Tuning a minibinder against a fungal cupin

The surface covered by this binder lies on a cupin type-1 domain-containing protein from Dikarya. It runs from a short stretch of strand into neighboring loops and mixes aromatic, aliphatic and polar side chains. The binder is a helical protein of 88 residues.

Target sequence: MSPLAPNPLSTLRVTKKQIPSYRNFPNTALHHHPLMIYHSAYPSSLTAEQVEKHLSLVGVVKPAWRFPMYRQHHYHSNTHELLVVVSGAGTLCFGGPKDEENKGRIEIDVGKGDVMLVPSGVAHAMIDDKGGFSMVGSYPVGAKNWDMCTGQDGEKTDAWETVKGVKWFEKDPIYGDDGPATNTSEDNGQ

Starting binder sequence: MEPLFKSPEEKKNFESGLSEEEIREIVRKDYPELFDENGRVNLSALKEKILDDLRLSLLISKGLGKFVGFIMGDEELFEKLISEFFGN

A model of the two together, with the target as the first chain:
Amino acid sequence: MSPLAPNPLSTLRVTKKQIPSYRNFPNTALHHHPLMIYHSAYPSSLTAEQVEKHLSLVGVVKPAWRFPMYRQHHYHSNTHELLVVVSGAGTLCFGGPKDEENKGRIEIDVGKGDVMLVPSGVAHAMIDDKGGFSMVGSYPVGAKNWDMCTGQDGEKTDAWETVKGVKWFEKDPIYGDDGPATNTSEDNGQ
Amino acid sequence: MEPLFKSPEEKKNFESGLSEEEIREIVRKDYPELFDENGRVNLSALKEKILDDLRLSLLISKGLGKFVGFIMGDEELFEKLISEFFGN
């Protein structure tokens, strides 16, 4: 069996989204690194083990766990997060709870082979598990142990400053030297 | 939005370090529905509750010394480590 490779970068469809802050969720507002969705970055024939091996081979992020996603809205202040769907399908929410004042909130259906690059500060939660949903979660090599923030008032005096200080990627976690994460110019907005 | 910890004091205790026994006491007290009449933890109920309760997830992870997501995808390992932790 051949080692897993991502689909060619030249064919990759990427969604990049800036998400305004909402209440105590900073989302992308403090650093302007976008949420990125690499649509079908891996072939659907993948296994979780193959994904973990490929991410480790690229060496930009380190796989840490296999887990669906919490249904509570949360963000990490001190690290970015790379998520690869390795089983099933689900509906995820980014940007915080549904609210008339949370117009930047997005919901997206994801399935096996999709990749989400979630910048520090971006709130996320699982809305629906469409059956057997699971992801491999990974963090930049050398990242601190991730924290858990739920949008409480005290977070603006501490966690938000941490969000601003998290260093961005110099290499793409999926494609290495050149890929969607290494484009530091303004995203093309989706 | 529901706070992750029940009080600032709980947050401080969690961050400064809780013993395994303190964690077991907290989980048994605050999540009695996860345990049967003999005090044994219900593994299926725990897995389901972890997805809906970040506080519980963090308490269990602290007690295990690793994020519970490292083991939830491995049924045999999850059963072994959780049973050892709670004394099933």

All structures and outcomes here are computed predictions, untested by experiment. Each mutant is made from the running best and compared with it, beginning with the starting design.

The swap F67I, in a binder loop, reduces predicted binding. The binder's Phe67 rests against the target's Trp65, Phe67 and Trp146, whereas isoleucine reaches only Trp146. A broad ring probably fits this aromatic patch better than a short, branched chain.

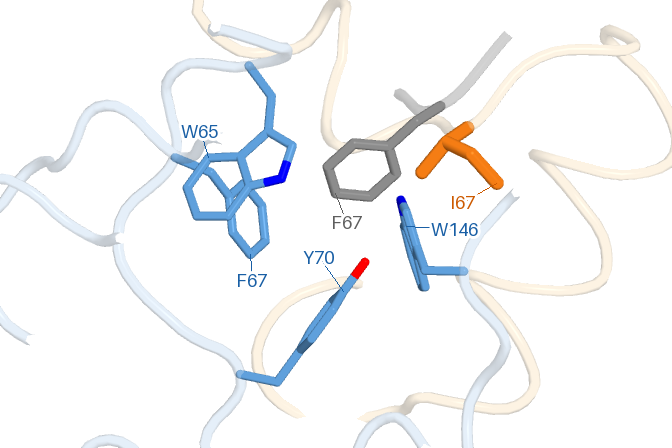
F67I near target Trp65, Phe67 and Trp146, with the old side chain gray, the new one orange and target residues blue. Throughout, dashed lines are the polar contacts of just the one model drawn; a bond that most other predictions lack is treated as absent in the text.

With G69Q, in the same loop, predicted binding is greatly improved. Glycine only grazes the target, but glutamine lies against its Trp65, Phe67, Tyr70 and Trp146, apparently filling a vacant space. Contacts also shift elsewhere, including a new salt bridge from binder Glu48 to target Arg71. This mutant becomes the running best.

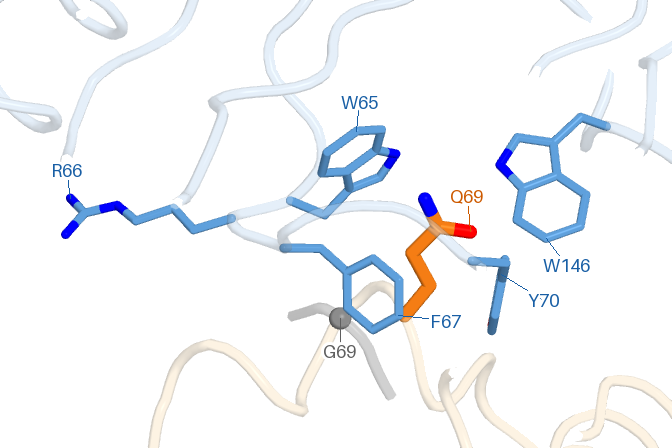
G69Q beside target Trp65, Phe67, Tyr70 and Trp146.

Q69A ranks far lower. Of the target rings that glutamine touches, alanine retains only Phe67, suggesting that a methyl group is too short to span the patch.

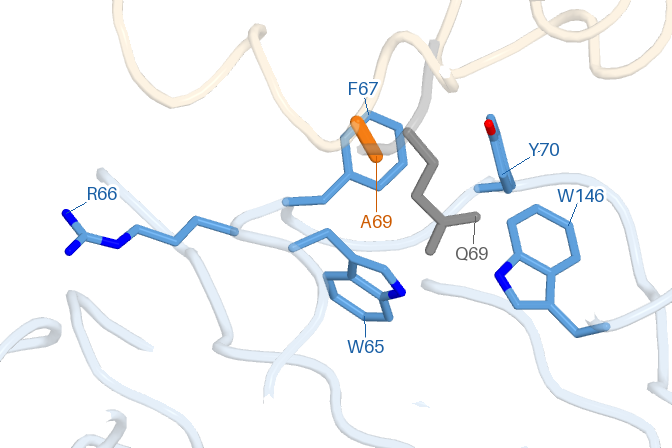
Q69A with target Trp65, Phe67, Tyr70 and Trp146.

The double mutant D53N/L54F, where a loop enters the binder's fourth helix, scores below the running best. Asn53 preserves a backbone hydrogen bond to target Gln72. Phe54 keeps leucine's contacts with target Tyr70, Gln72 and Met148 and adds His74 and Thr150. These contacts do not explain the decline, and neither swap can be blamed alone.

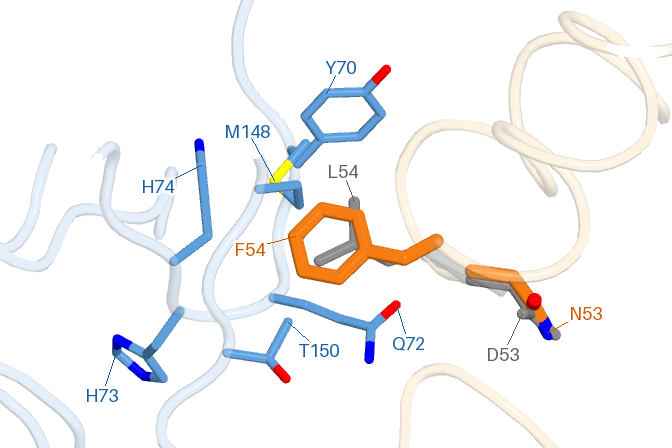
D53N/L54F among target Tyr70, Gln72, His74, Met148 and Thr150.

For L54Q, the predicted effect is strongly negative. Binder Leu54 nestles among target Tyr70, Gln72 and Met148, and with glutamine there the binder cannot be placed reliably. A polar amide is probably a poor substitute for leucine's hydrocarbon surface.

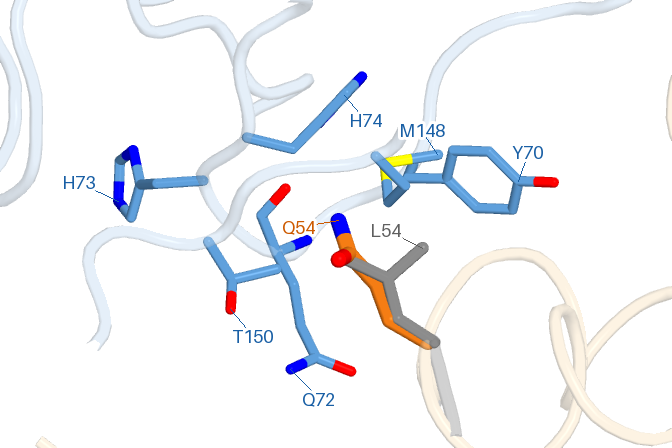
L54Q, laid onto the earlier design's pose, near target Tyr70, Gln72 and Met148.

L54N is expected to hurt binding severely. Asparagine is close to leucine in size, yet the pose is again uncertain, which points to polarity as the likely problem. The binder keeps Leu54.

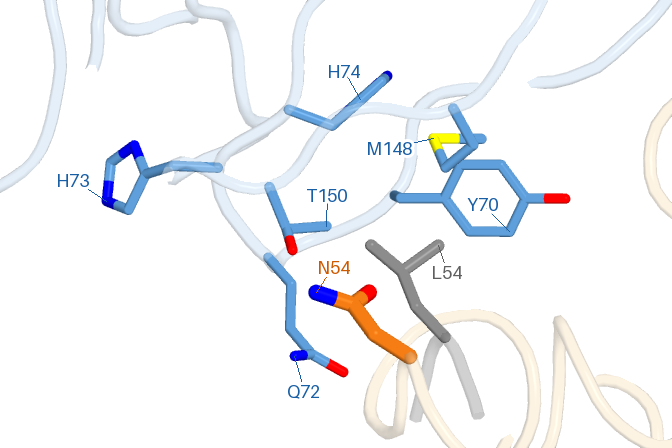
L54N, superimposed on the earlier design's pose, near target Tyr70, Gln72 and Met148.

The paired loop swaps D53S/F70S rank higher and are carried forward. Ser53 gives up the backbone hydrogen bond to target Gln72, and Ser70 loses most of phenylalanine's contact with target Ala64, Trp65 and Trp146. Among the changes elsewhere, binder Glu2 gains a backbone hydrogen bond to target Gln72, while binder Leu4 and Leu54 meet target Met148 and His74, respectively. Smaller side chains may let the binder settle differently, but the credit belongs to the pair.

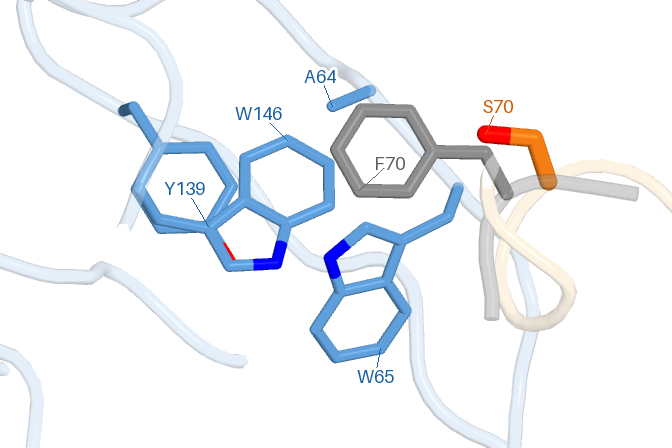
F70S beside target Ala64, Trp65, Tyr139 and Trp146.

D52E, in the binder's third helix, leaves predicted binding essentially unchanged. Both acids form a salt bridge with target Arg71, and glutamate's extra packing against it brings no evident benefit. Asp52 stays.

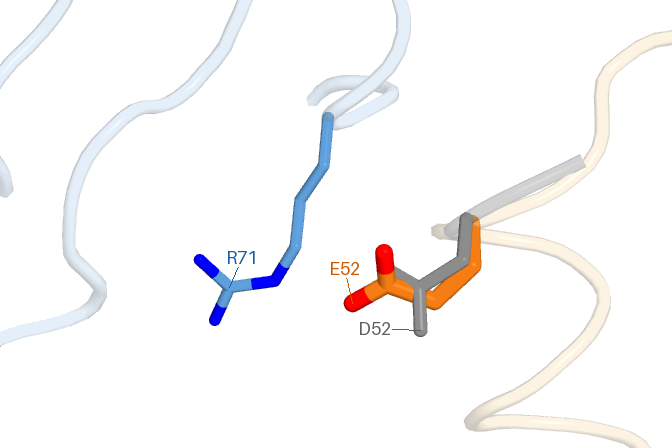
D52E opposite target Arg71.

S57F, in the fourth helix, scores far below the running best. Serine touches target Tyr70 and hydrogen bonds to it. Phenylalanine still touches Tyr70 and reaches target Met148, but lacks the hydroxyl. The lost bond, the added bulk or both may be responsible.

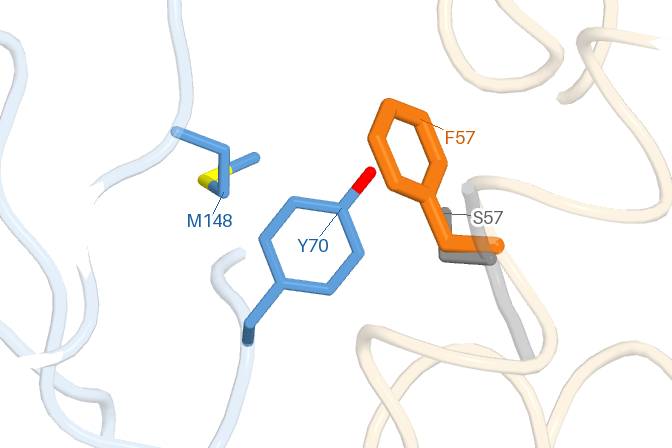
S57F with target Tyr70 and Met148.

Predicted binding is sharply reduced by L51R, in the third helix. Leucine lies against target Phe67, Pro68 and Arg71. Arginine keeps the Pro68 contact and a backbone hydrogen bond with Arg71, and forms a salt bridge with target Asp129. However, it leaves Phe67 and brings positive charge close to Arg71, costs that seem to outweigh the new bridge.

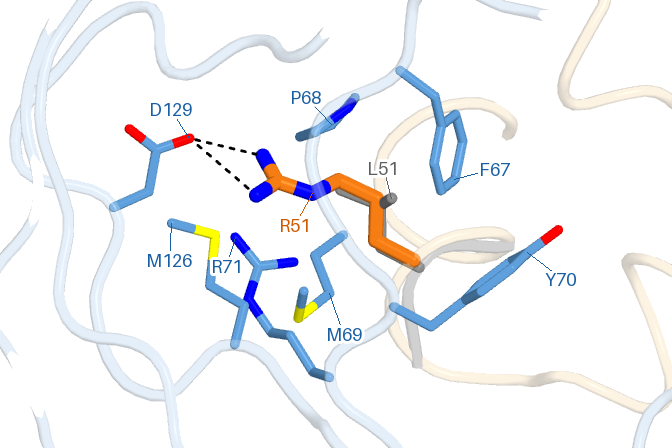
L51R among target Phe67, Pro68, Arg71 and Asp129.

At the binder's amino terminus, M1Q has a positive predicted effect. In the running best, methionine simply leans on target Gln72. Glutamine also touches target His73 and hydrogen bonds to the backbones of His73 and Thr150, plausibly anchoring the chain end. The swap is kept.

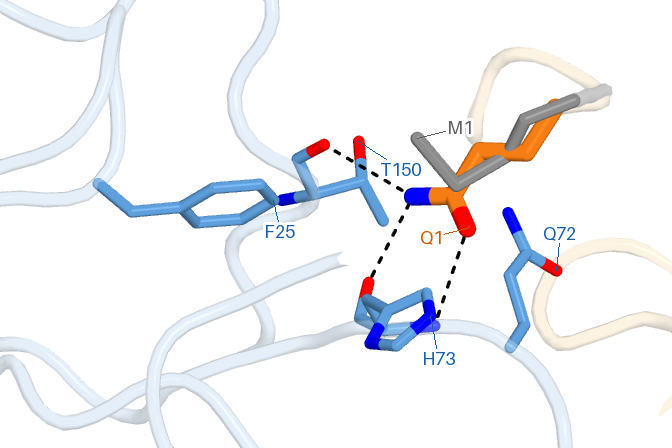
M1Q near target Gln72, His73 and Thr150.

The mutant L51D ranks much lower. Aspartate holds no stable contact where leucine meets target Phe67, Pro68 and Arg71, and the binder moves. Its Glu48 and Asp52 lose their salt bridges to target Arg71, and its Gln1 loses the bond to target His73. Since either charge fares badly, position 51 appears to need a hydrophobic side chain.

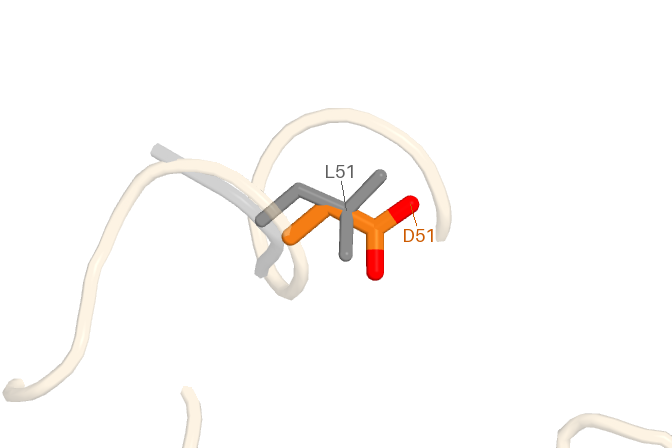
L51D, with the old binder laid onto the new pose and no target residue close enough to draw.

L4Q, in the binder's amino-terminal loop, reduces predicted binding. Leucine covers target Met148 and Thr150, which glutamine only skims, and the bond from binder Gln1 to target His73 disappears. Nonpolar packing here may help hold the whole terminus in place.

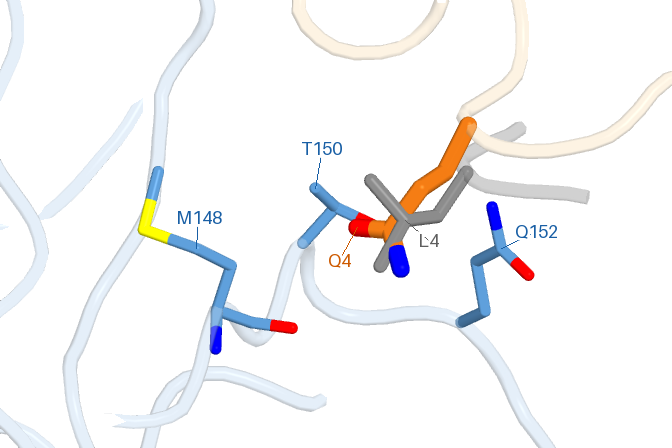
L4Q beside target Met148, Thr150 and Gln152.

S70L scores about level with the running best. Leucine makes contact with target Trp65, which serine hardly reaches, but packing from this loop position seems to add little. The binder retains Ser70.

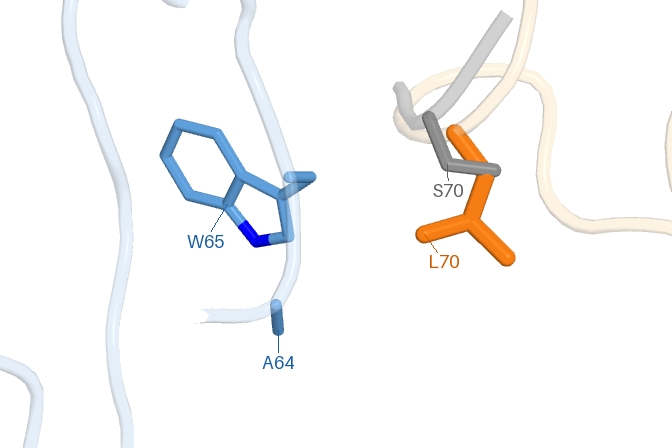
S70L next to target Ala64 and Trp65.

The predicted effect of I50A, in the third helix, is negative. Isoleucine only brushes target Phe67 and Tyr70, and alanine brushes Tyr70 alone. Yet binder Glu48 loses its salt bridge to target Arg71, and binder Leu51 no longer packs against that arginine. Ile50 may therefore act indirectly, by positioning its neighbors.

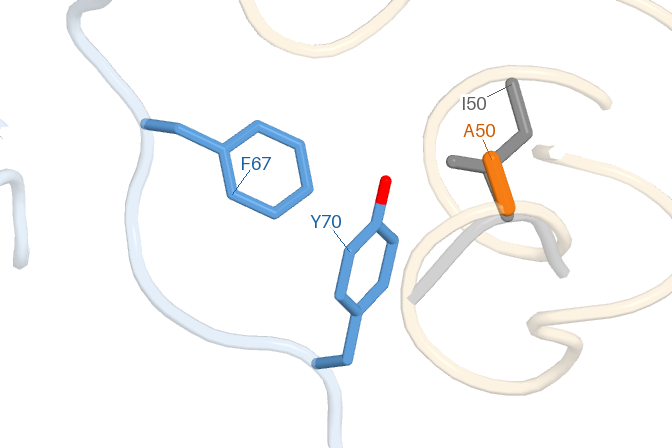
I50A near target Phe67 and Tyr70.

Q69F ranks lower. In the running best, binder Gln69 meets target Trp65, Phe67 and Tyr70, while phenylalanine trades Tyr70 for Trp146. Taken with glycine and alanine, this suggests that reach matters, but that a flexible, polar-tipped chain fits better than a rigid ring.

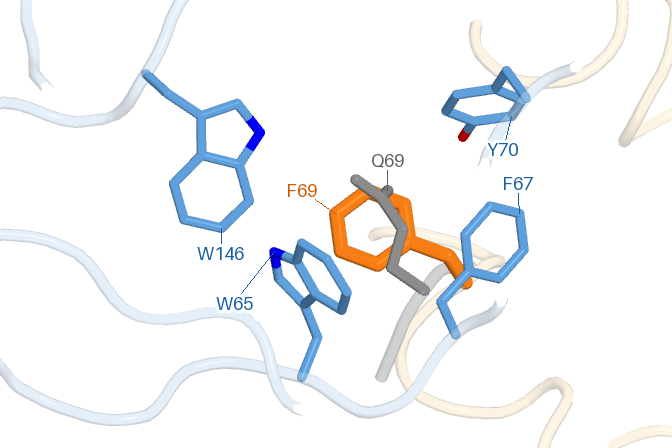
Q69F with target Trp65, Phe67, Tyr70 and Trp146.

The best design overall carries M1Q/D53S/G69Q/F70S. It ranks far above the start, and its interface is predicted with confidence.

Final binder sequence: QEPLFKSPEEKKNFESGLSEEEIREIVRKDYPELFDENGRVNLSALKEKILDSLRLSLLISKGLGKFVQSIMGDEELFEKLISEFFGN

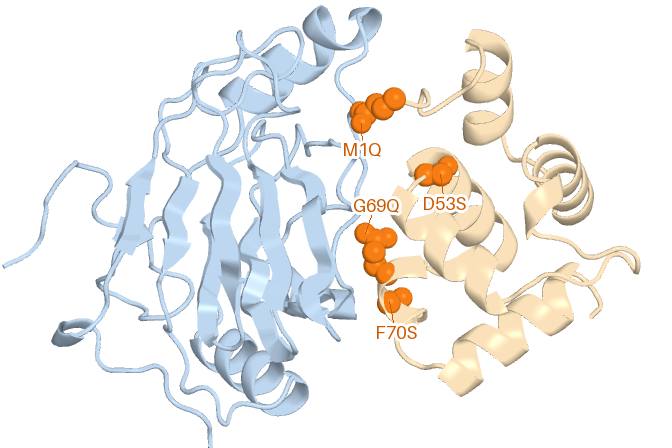
The final complex, with the target pale blue, the binder pale orange and side chains that differ from the start as orange spheres.

Against this target, the predictions favor a hydrophobic center: leucine at binder position 51 against target Phe67 and Pro68, and at 54 against Tyr70 and Met148, with isoleucine at 50 in likely support. For the target's aromatic patch, they favor glutamine at binder position 69, phenylalanine at 67, and a small hydrogen-bonding serine at 57. At the binder's terminus, they prefer glutamine at 1 to bond with the target backbone and leucine at 4 to cover Met148 and Thr150.

Acids at binder positions 48 and 52 pair with target Arg71, and either acid serves at 52. Serines at binder positions 53 and 70 are favored together, although leucine does about as well at 70. The predictions argue against charge at 51, amides at 54 or 4, a bulky ring at 57 or 69, and smaller side chains at 50, 67 or 69.